Q: The target is a DUF7793 domain-containing protein from Saprospira.

Target sequence: MEKQLPWGKMYLQNGVFICDIAKGAHIDVAEMDIWADTAAEFSAGQPFTFVVNLSDMKSVSKEARRLKVYDDERLHIIAGAIQIKSVLSKMLANFFLQMNKIPSPIKIFNEREKALAWLANLEKDYKN

Starting minibinder: MSEKEELMKFFEDQMDDFSTLVQKVDNIIEDSKDKDSPAIKAIIEALFKRHKFLQELHNDIEKL

In silico complex, binder last:
């Protein structure tokens, strides 16, 4: 399963829903809505883990930072990992994650391998 | 509107303006040939200090 858009690519890898944001992308509510629709489609109503790689993103709007996707009843998120390389972007992301009081585990990583390992552990714990 | 709600609204406006500034600075630094320069490190440190101030302000408003 794969979907390619001008602002990013979404696919399943070993059961993890992955979104790689395109270089220079501007993320607004419309992009978040497409992410949510695609997550609902690819998960088929099942609990899932995700990775979003924001390392090459240019900006995210005020409205998108509110993370309304966590209010979407179609999505059963076990845990999410956010890839960010920039220390400044990590600083902002950590604050907005705390401020929005996200109801499932979510954590920021530099590297894909560490993100995937952390998600695998949480998925194992969830299914047990 | 309660006192807490009014102060939280002002805080959110300040944080949004700061976030826009940080995003613009981050984009400039990502294009820089020398990301480890003392000048760039000083800018990053100043932004972290400002962020810490805003975090403390948010925490104090939440206590209302």
């Amino acid at each position: 399963m794969e979907k390619q858009l001008p602002w990013g690519k979404m696919y399943l890898q070993n059961g993890v829903f992955i979104c790689d944001i395109a270089k220079g992308a501007h993320i607004d509510v419309a992009e978040m809505d497409i992410w949510a629709d695609t997550a609902a489609e690819f998960s088929a109503g099942q609990p899932f883990t995700f990775v979003v790689n924001l390392s090459d993103m240019k900006s995210v709007s005020k409205e998108a930072r509110r993370l309304k996707v966590y209010d979407d009843e179609r999505l059963h998120i076990i845990a999410g990992a956010i890839q960010i390389k920039s220390v400044l972007s990590k600083m902002l992301a950590n604050f907005f994650l705390q401020m929005n009081k996200i109801p499932s585990p979510i954590k920021i990583f530099n590297e894909r391998e560490k993100a995937l390992a952390w998600l695998a552990n949480l998925e194992k714990d969830y299914k047990n | 509107m309660s006192e807490k709600e009014e102060l939280m609204k002002f805080f959110e406006d300040q944080m949004d303006d700061f976030s826009t500034l940080v995003q613009k600075v981050d984009n400039i630094i990502e294009d820089s040939k020398d990301k480890d320069s003392p000048a760039i490190k000083a800018i990053i440190e100043a932004l972290f200090k400002r962020h810490k101030f805003l975090q403390e302000l948010h925490n104090d408003i939440e206590k209302l």

A: All structures and effects on binding here are computed estimates, untested by experiment.

Q: The first step changes the binder by S19Y, L47M and F48H. On the target, Ser19 touches Leu92 and Phe96, Leu47 meets Leu88, and Phe48 meets Val87 and Met91. What happens?

A: Predicted affinity falls. Tyr19 reaches target Val60 and Arg65 but leaves Phe96, and His48 keeps only Met91. Tyrosine may be too bulky here, though the changes are not separated.

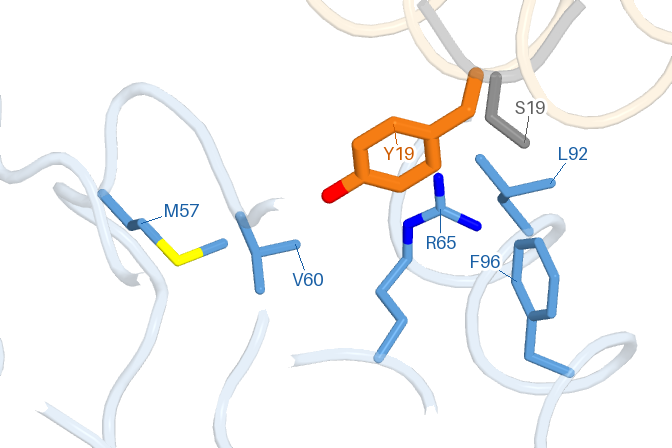
S19Y beside target Val60, Arg65, Leu92 and Phe96, with the old side chain gray, the new one orange and target residues blue. Each close-up shows one of several predicted models, with close polar atoms joined by dashes; only those that persist from model to model count as bonds in the text.

Q: What about I29H alone? Binder Ile29 only grazes target Leu88.

A: It scores far below the parent sequence, with no reliable bound model. So marginal a contact hardly explains the loss.

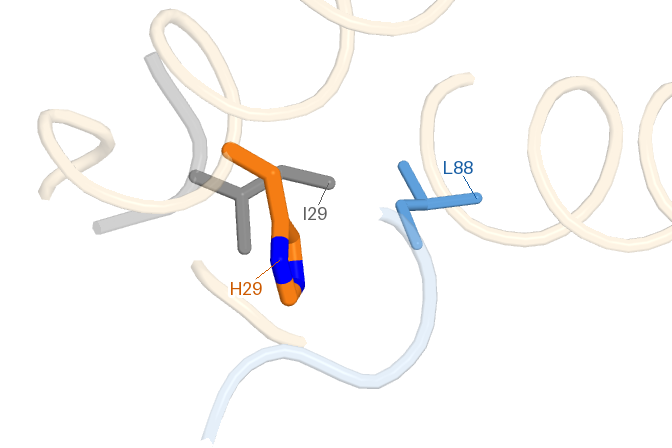
I29H beside target Leu88.

Q: Next come N27A, E30L and F48Y. Asn27 hydrogen-bonds to the target's Lys58 backbone, Glu30 brushes its Ser86, and Phe48 covers its Val87 and Met91.

A: The set is predicted to be deleterious. The binder's placement is uncertain, but alanine cannot make asparagine's hydrogen bond, which may contribute.

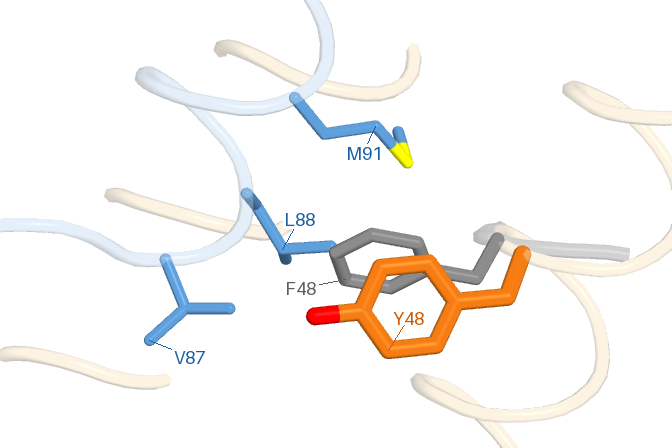
F48Y near target Val87, Leu88 and Met91.

Q: Suppose F48Y comes with F18I and I44M, where Phe18 rests on target Met91 and Ile44 on target Leu88?

A: Predicted affinity falls sharply, and no convincing complex emerges. Reshaping several hydrophobic contacts at once may spoil the fit.

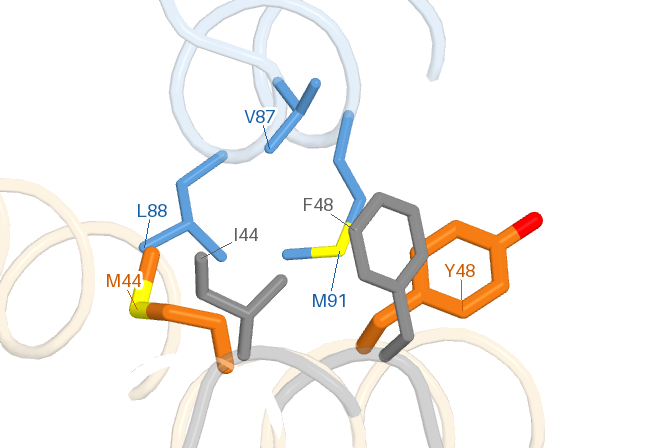
F48Y and I44M, laid onto the earlier design's pose, near target Val87, Leu88 and Met91.

Q: And F48Y with S19P, replacing the serine against target Leu92 and Phe96?

A: This scores far below the parent sequence, still the starting design. There is no dependable pose; proline probably disrupts the binder's first helix.

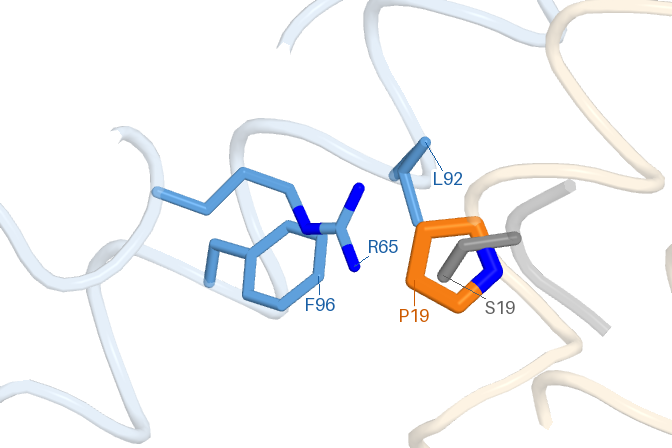
S19P near target Arg65, Leu92 and Phe96.

Q: How do E12L, F48I and Q55K fare? Glu12 skims target Arg66, Phe48 meets target Val87 and Met91, and Gln55 lies on target Phe95.

A: Predicted affinity rises, making this the parent sequence. Leu12 reaches target Met99, Ile48 keeps Met91, and Lys55 only brushes the target. The new hydrophobic contact may outweigh those lost, but no change is isolated.

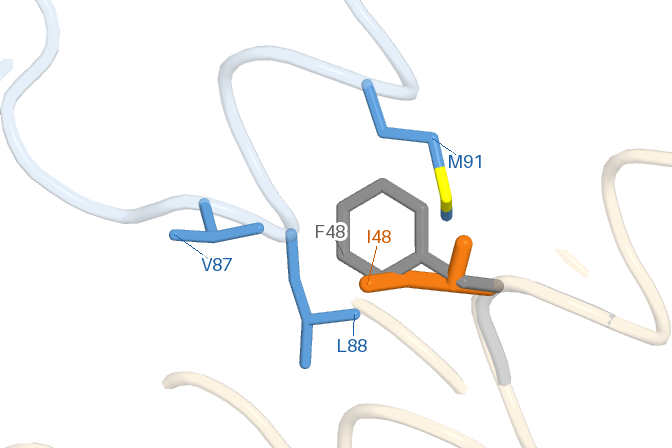
F48I beside target Val87, Leu88 and Met91.

Q: Now D16S, Q23L and L47G. Asp16 touches target Lys62 and pairs with Arg65 and Arg66; Gln23 meets target Ser59 and hydrogen-bonds to the Val60 backbone; Leu47 covers target Leu88.

A: They are predicted to be strongly deleterious. The salt bridges and hydrogen bond vanish, Leu23 lies against target Lys58 and Ser59, and Gly47 scarcely reaches Leu88. Any of these losses could matter, and glycine may also loosen the second helix.

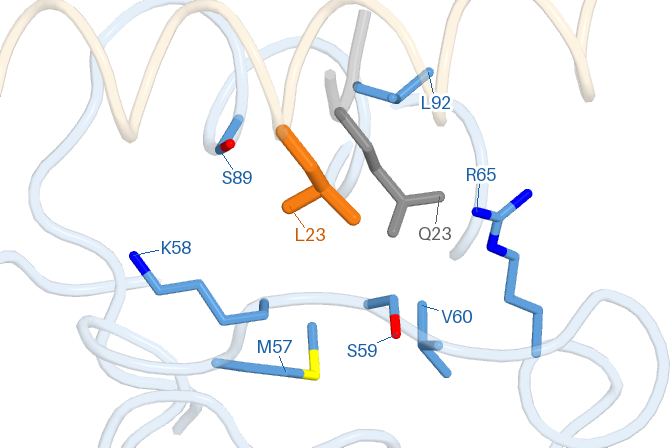
Q23L near target Lys58, Ser59 and Val60.

Q: What does M15S do alone, given that Met15 sits against target Phe95?

A: Predicted affinity falls steeply. Ser15 still touches Phe95, and neighboring residues gain hydrogen bonds to target Arg65, but these apparently cannot replace a large nonpolar side chain.

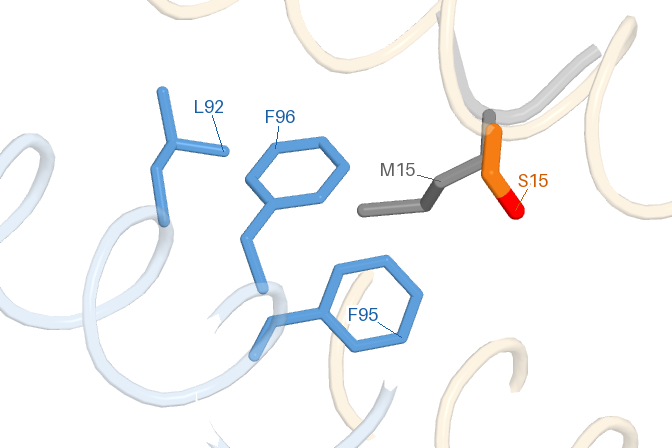
M15S facing target Leu92, Phe95 and Phe96.

Q: And S19A alone, at the serine touching target Leu92 and Phe96?

A: It is predicted to be beneficial and is kept. Ala19 retains both contacts and adds target Arg65, to which binder Thr20 now hydrogen-bonds. Alanine favors helices and probably suits this nonpolar spot better than a hydroxyl does.

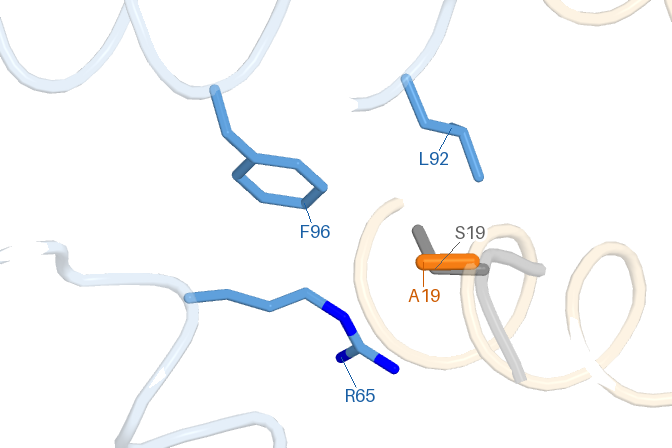
S19A beside target Arg65, Leu92 and Phe96.

Q: The next step is L12W, D16E and I44M. Leu12 contacts the target's Met99, Asp16 its Lys62, Arg65 and Arg66, and Ile44 its Leu88.

A: The variant scores far below the parent sequence. Trp12 adds target Phe95 and Phe96, and Met44 keeps Leu88, but Glu16 loses the Arg66 salt bridge, while binder Ala19 and Thr20 lose Arg65. Extra bulk may disturb the fit around the arginines.

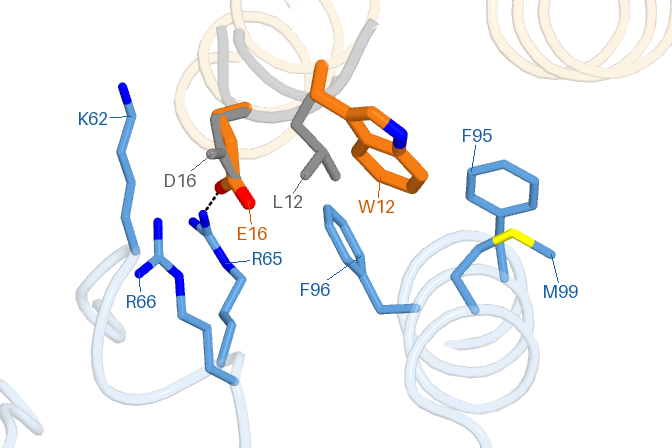
D16E and L12W near target Arg65, Arg66, Phe95, Phe96 and Met99.

Q: What of Q23S and H51Y? Gln23 bonds to the target's Val60 backbone, and His51 touches its Met91 and Phe95.

A: Predicted affinity falls. Ser23 bonds instead to the target's Lys58 backbone and Tyr51 to its Met91 backbone, while binder Ile44 leaves target Leu88. The new bonds seem not to repay what is lost.

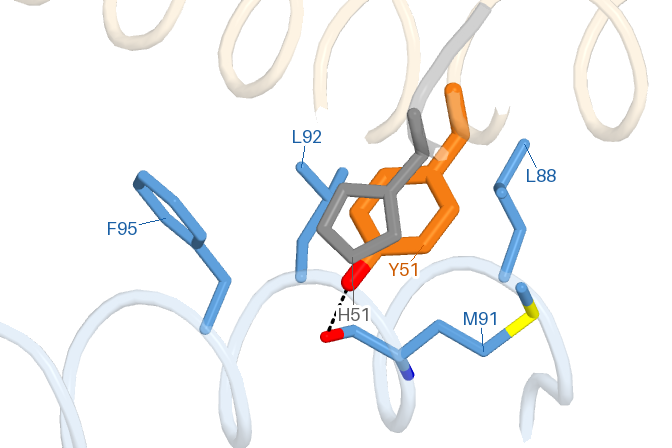
H51Y near target Met91, Leu92 and Phe95.

Q: Then F11Y, V22F and K55L? Phe11 lies on target Phe95, Val22 on target Leu88 and Leu92, and Lys55 grazes target Phe95 and Gln98.

A: These are predicted to be highly deleterious, and the binder cannot be placed reliably. Crowding of the leucines by Phe22 is one possibility.

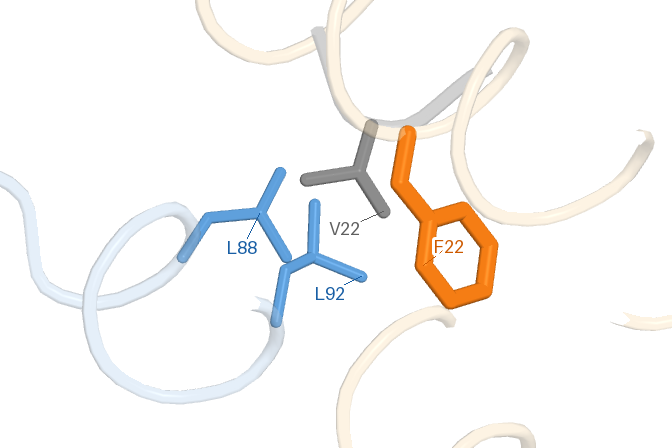
V22F beside target Leu88 and Leu92.

Q: Consider V22I, D26G and N27S. Val22 meets those same leucines, Asp26 hydrogen-bonds to target Ser86 and Ser89, and Asn27 to the target's Lys58 backbone.

A: Predicted affinity falls a long way, leaving no trustworthy pose. Glycine has no side chain to engage the serines and weakens helices, so it is a plausible cause.

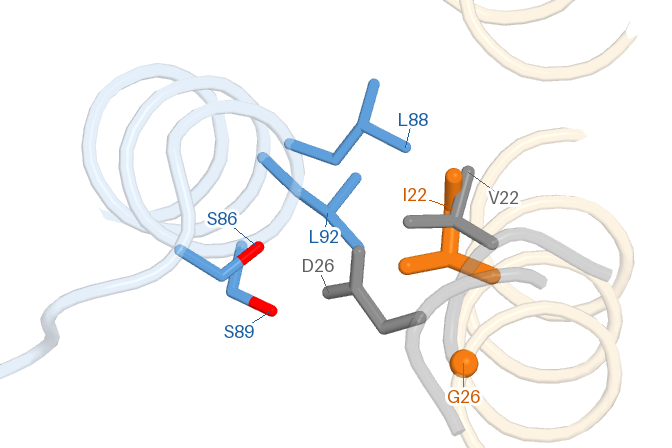
V22I and D26G near target Ser86, Leu88, Ser89 and Leu92.

Q: How about M15F with I43A? Met15 touches target Phe95 and Phe96, while Ile43 makes no consistent contact.

A: The pair scores above the parent sequence and is carried forward. Phe15 spans target Leu92, Phe95, Phe96 and Met99, and binder Asp13 gains a salt bridge to target Arg66. The ring plausibly fills this hydrophobic patch better, though Ala43 could help indirectly.

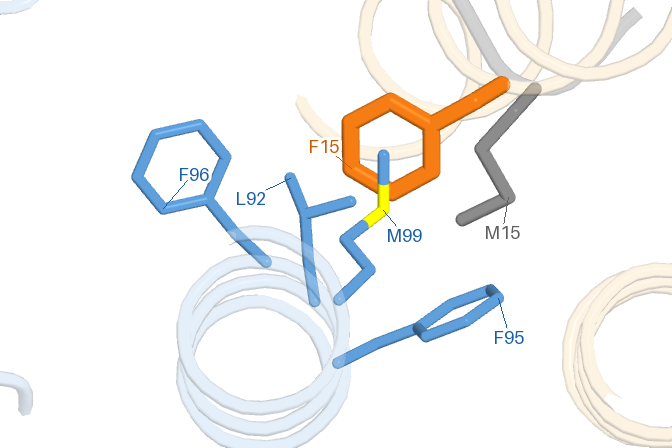
M15F facing target Leu92, Phe95, Phe96 and Met99.

Q: Next are F18H, T20D and H51N. Phe18 contacts the target's Leu92, Thr20 now just skims its Arg65, and His51 meets its Met91 and Phe95.

A: Predicted affinity rises, and all three join the parent sequence. Asp20 forms a salt bridge with Arg65, His18 makes only glancing contact, Asn51 keeps Met91, and binder Val25 gains target Leu88. Charge pairing is a likely contributor, but is not tested alone.

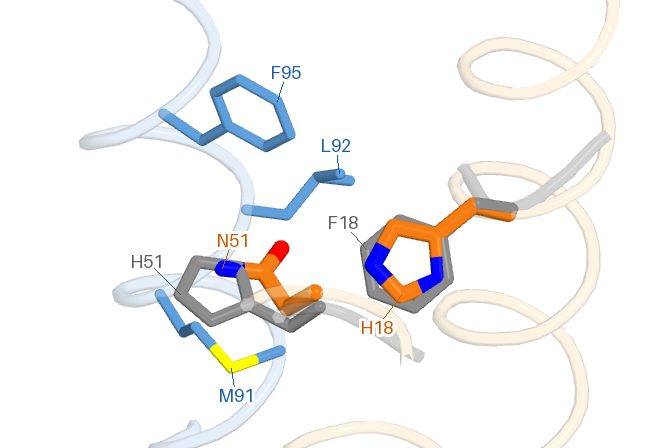
H51N and F18H near target Met91, Leu92 and Phe95.

Q: What follows from A19N, L47F and K55L? Ala19 sits against the target's Arg65 and Leu92, Leu47 against its Leu88, and Lys55 against its Phe95.

A: The result scores far lower, without a credible bound model. Asparagine may be too large and polar at position 19, though the other changes could share the blame.

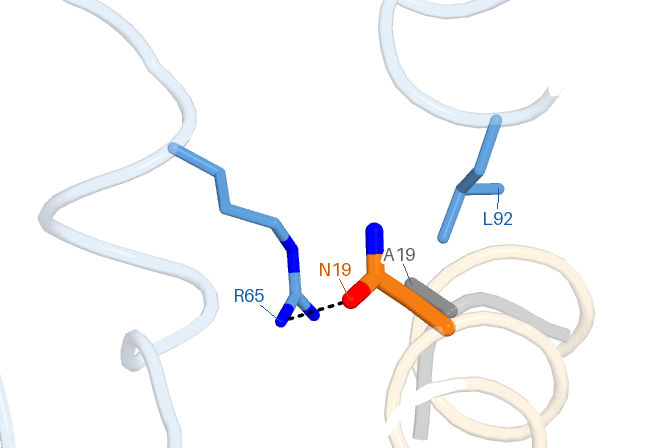
A19N beside target Arg65 and Leu92.

Q: And F15M with K55P? Phe15 covers target Leu92, Phe95, Phe96 and Met99, and Lys55 also touches Phe95.

A: This is predicted to be strongly deleterious. Met15 holds only the two phenylalanines. Pro55 still meets Phe95 but probably strains the second helix, so both changes may cost something.

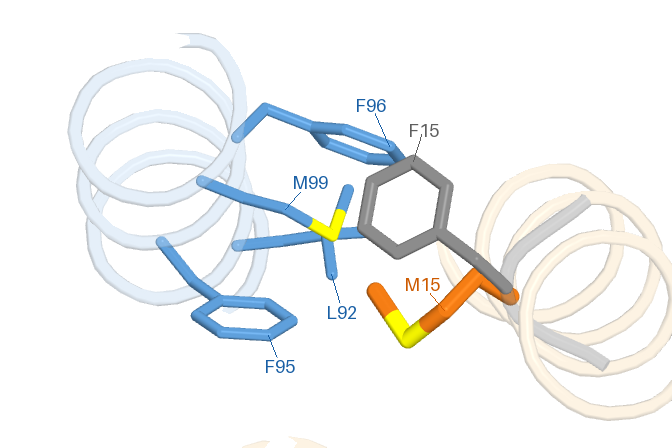
F15M facing target Leu92, Phe95, Phe96 and Met99.

Q: How do D16E and V25A compare? Asp16 pairs with target Arg65 and Arg66, and Val25 rests on target Leu88.

A: Predicted affinity falls. Glu16 pairs only with Arg65, binder Asp13 and Asp20 lose their salt bridges, and Ala25 hardly reaches Leu88. As before, the longer acid seems to match the arginines less well.

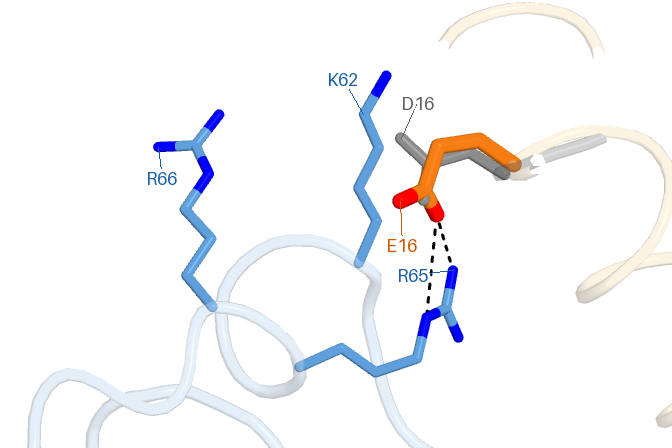
D16E near target Lys62, Arg65 and Arg66.

Q: What about Q23V, E30V and K55F? Gln23 engages the target's Ser59 and Val60 backbone, Glu30 brushes its Lys23, and Lys55 lies on its Phe95.

A: They score below the parent sequence. Phe55 adds target Gln98, but Val23 keeps only Ser59, Val30 has no lasting contact, and binder Asp13 loses its salt bridge. The missing polar interactions may explain the drop.

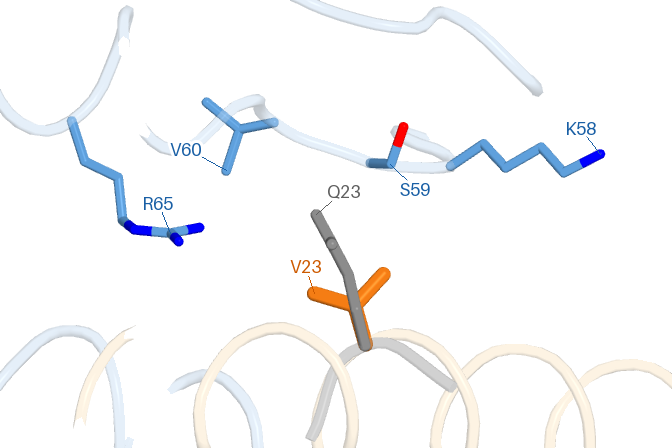
Q23V near target Lys58, Ser59, Val60 and Arg65.

Q: Which design is best overall?

A: The one carrying E12L, M15F, F18H, S19A, T20D, I43A, F48I, H51N and Q55K. Its predicted affinity is far above the start's, and its interface is modeled with confidence.

Final sequence: MSEKEELMKFFLDQFDDHADLVQKVDNIIEDSKDKDSPAIKAAIEALIKRNKFLKELHNDIEKL

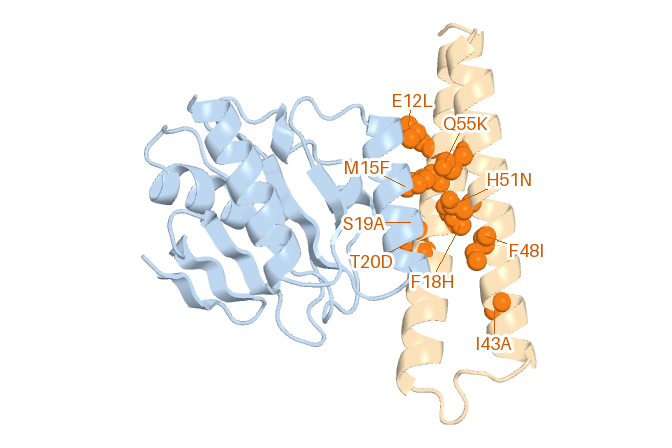
The final complex, with the target pale blue, the binder pale orange and side chains that differ from the start as orange spheres.

Q: So what does this target want from a binder?

A: The predictions favor nonpolar cover for the target helix running from Leu88 to Met99. That means a large hydrophobic residue at binder position 15, with phenylalanine the best seen, supported by Phe11 and a small alanine at 19. Binder Val22, Val25, Ile44 and Leu47 surround target Leu88, while Ile48 and Asn51 meet target Met91.

Alongside that patch, they favor binder aspartates at 13, 16 and 20 for target Arg65 and Arg66, Gln23 for the target's Val60 backbone, and Asp26 for its Ser86 and Ser89.

They disfavor serine at binder position 15 and histidine at 29. Judging only from combined changes, they also disfavor proline or glycine within the helices, larger residues at 19 or 22, glutamate at 16, tyrosine at 48 and replacing Gln23.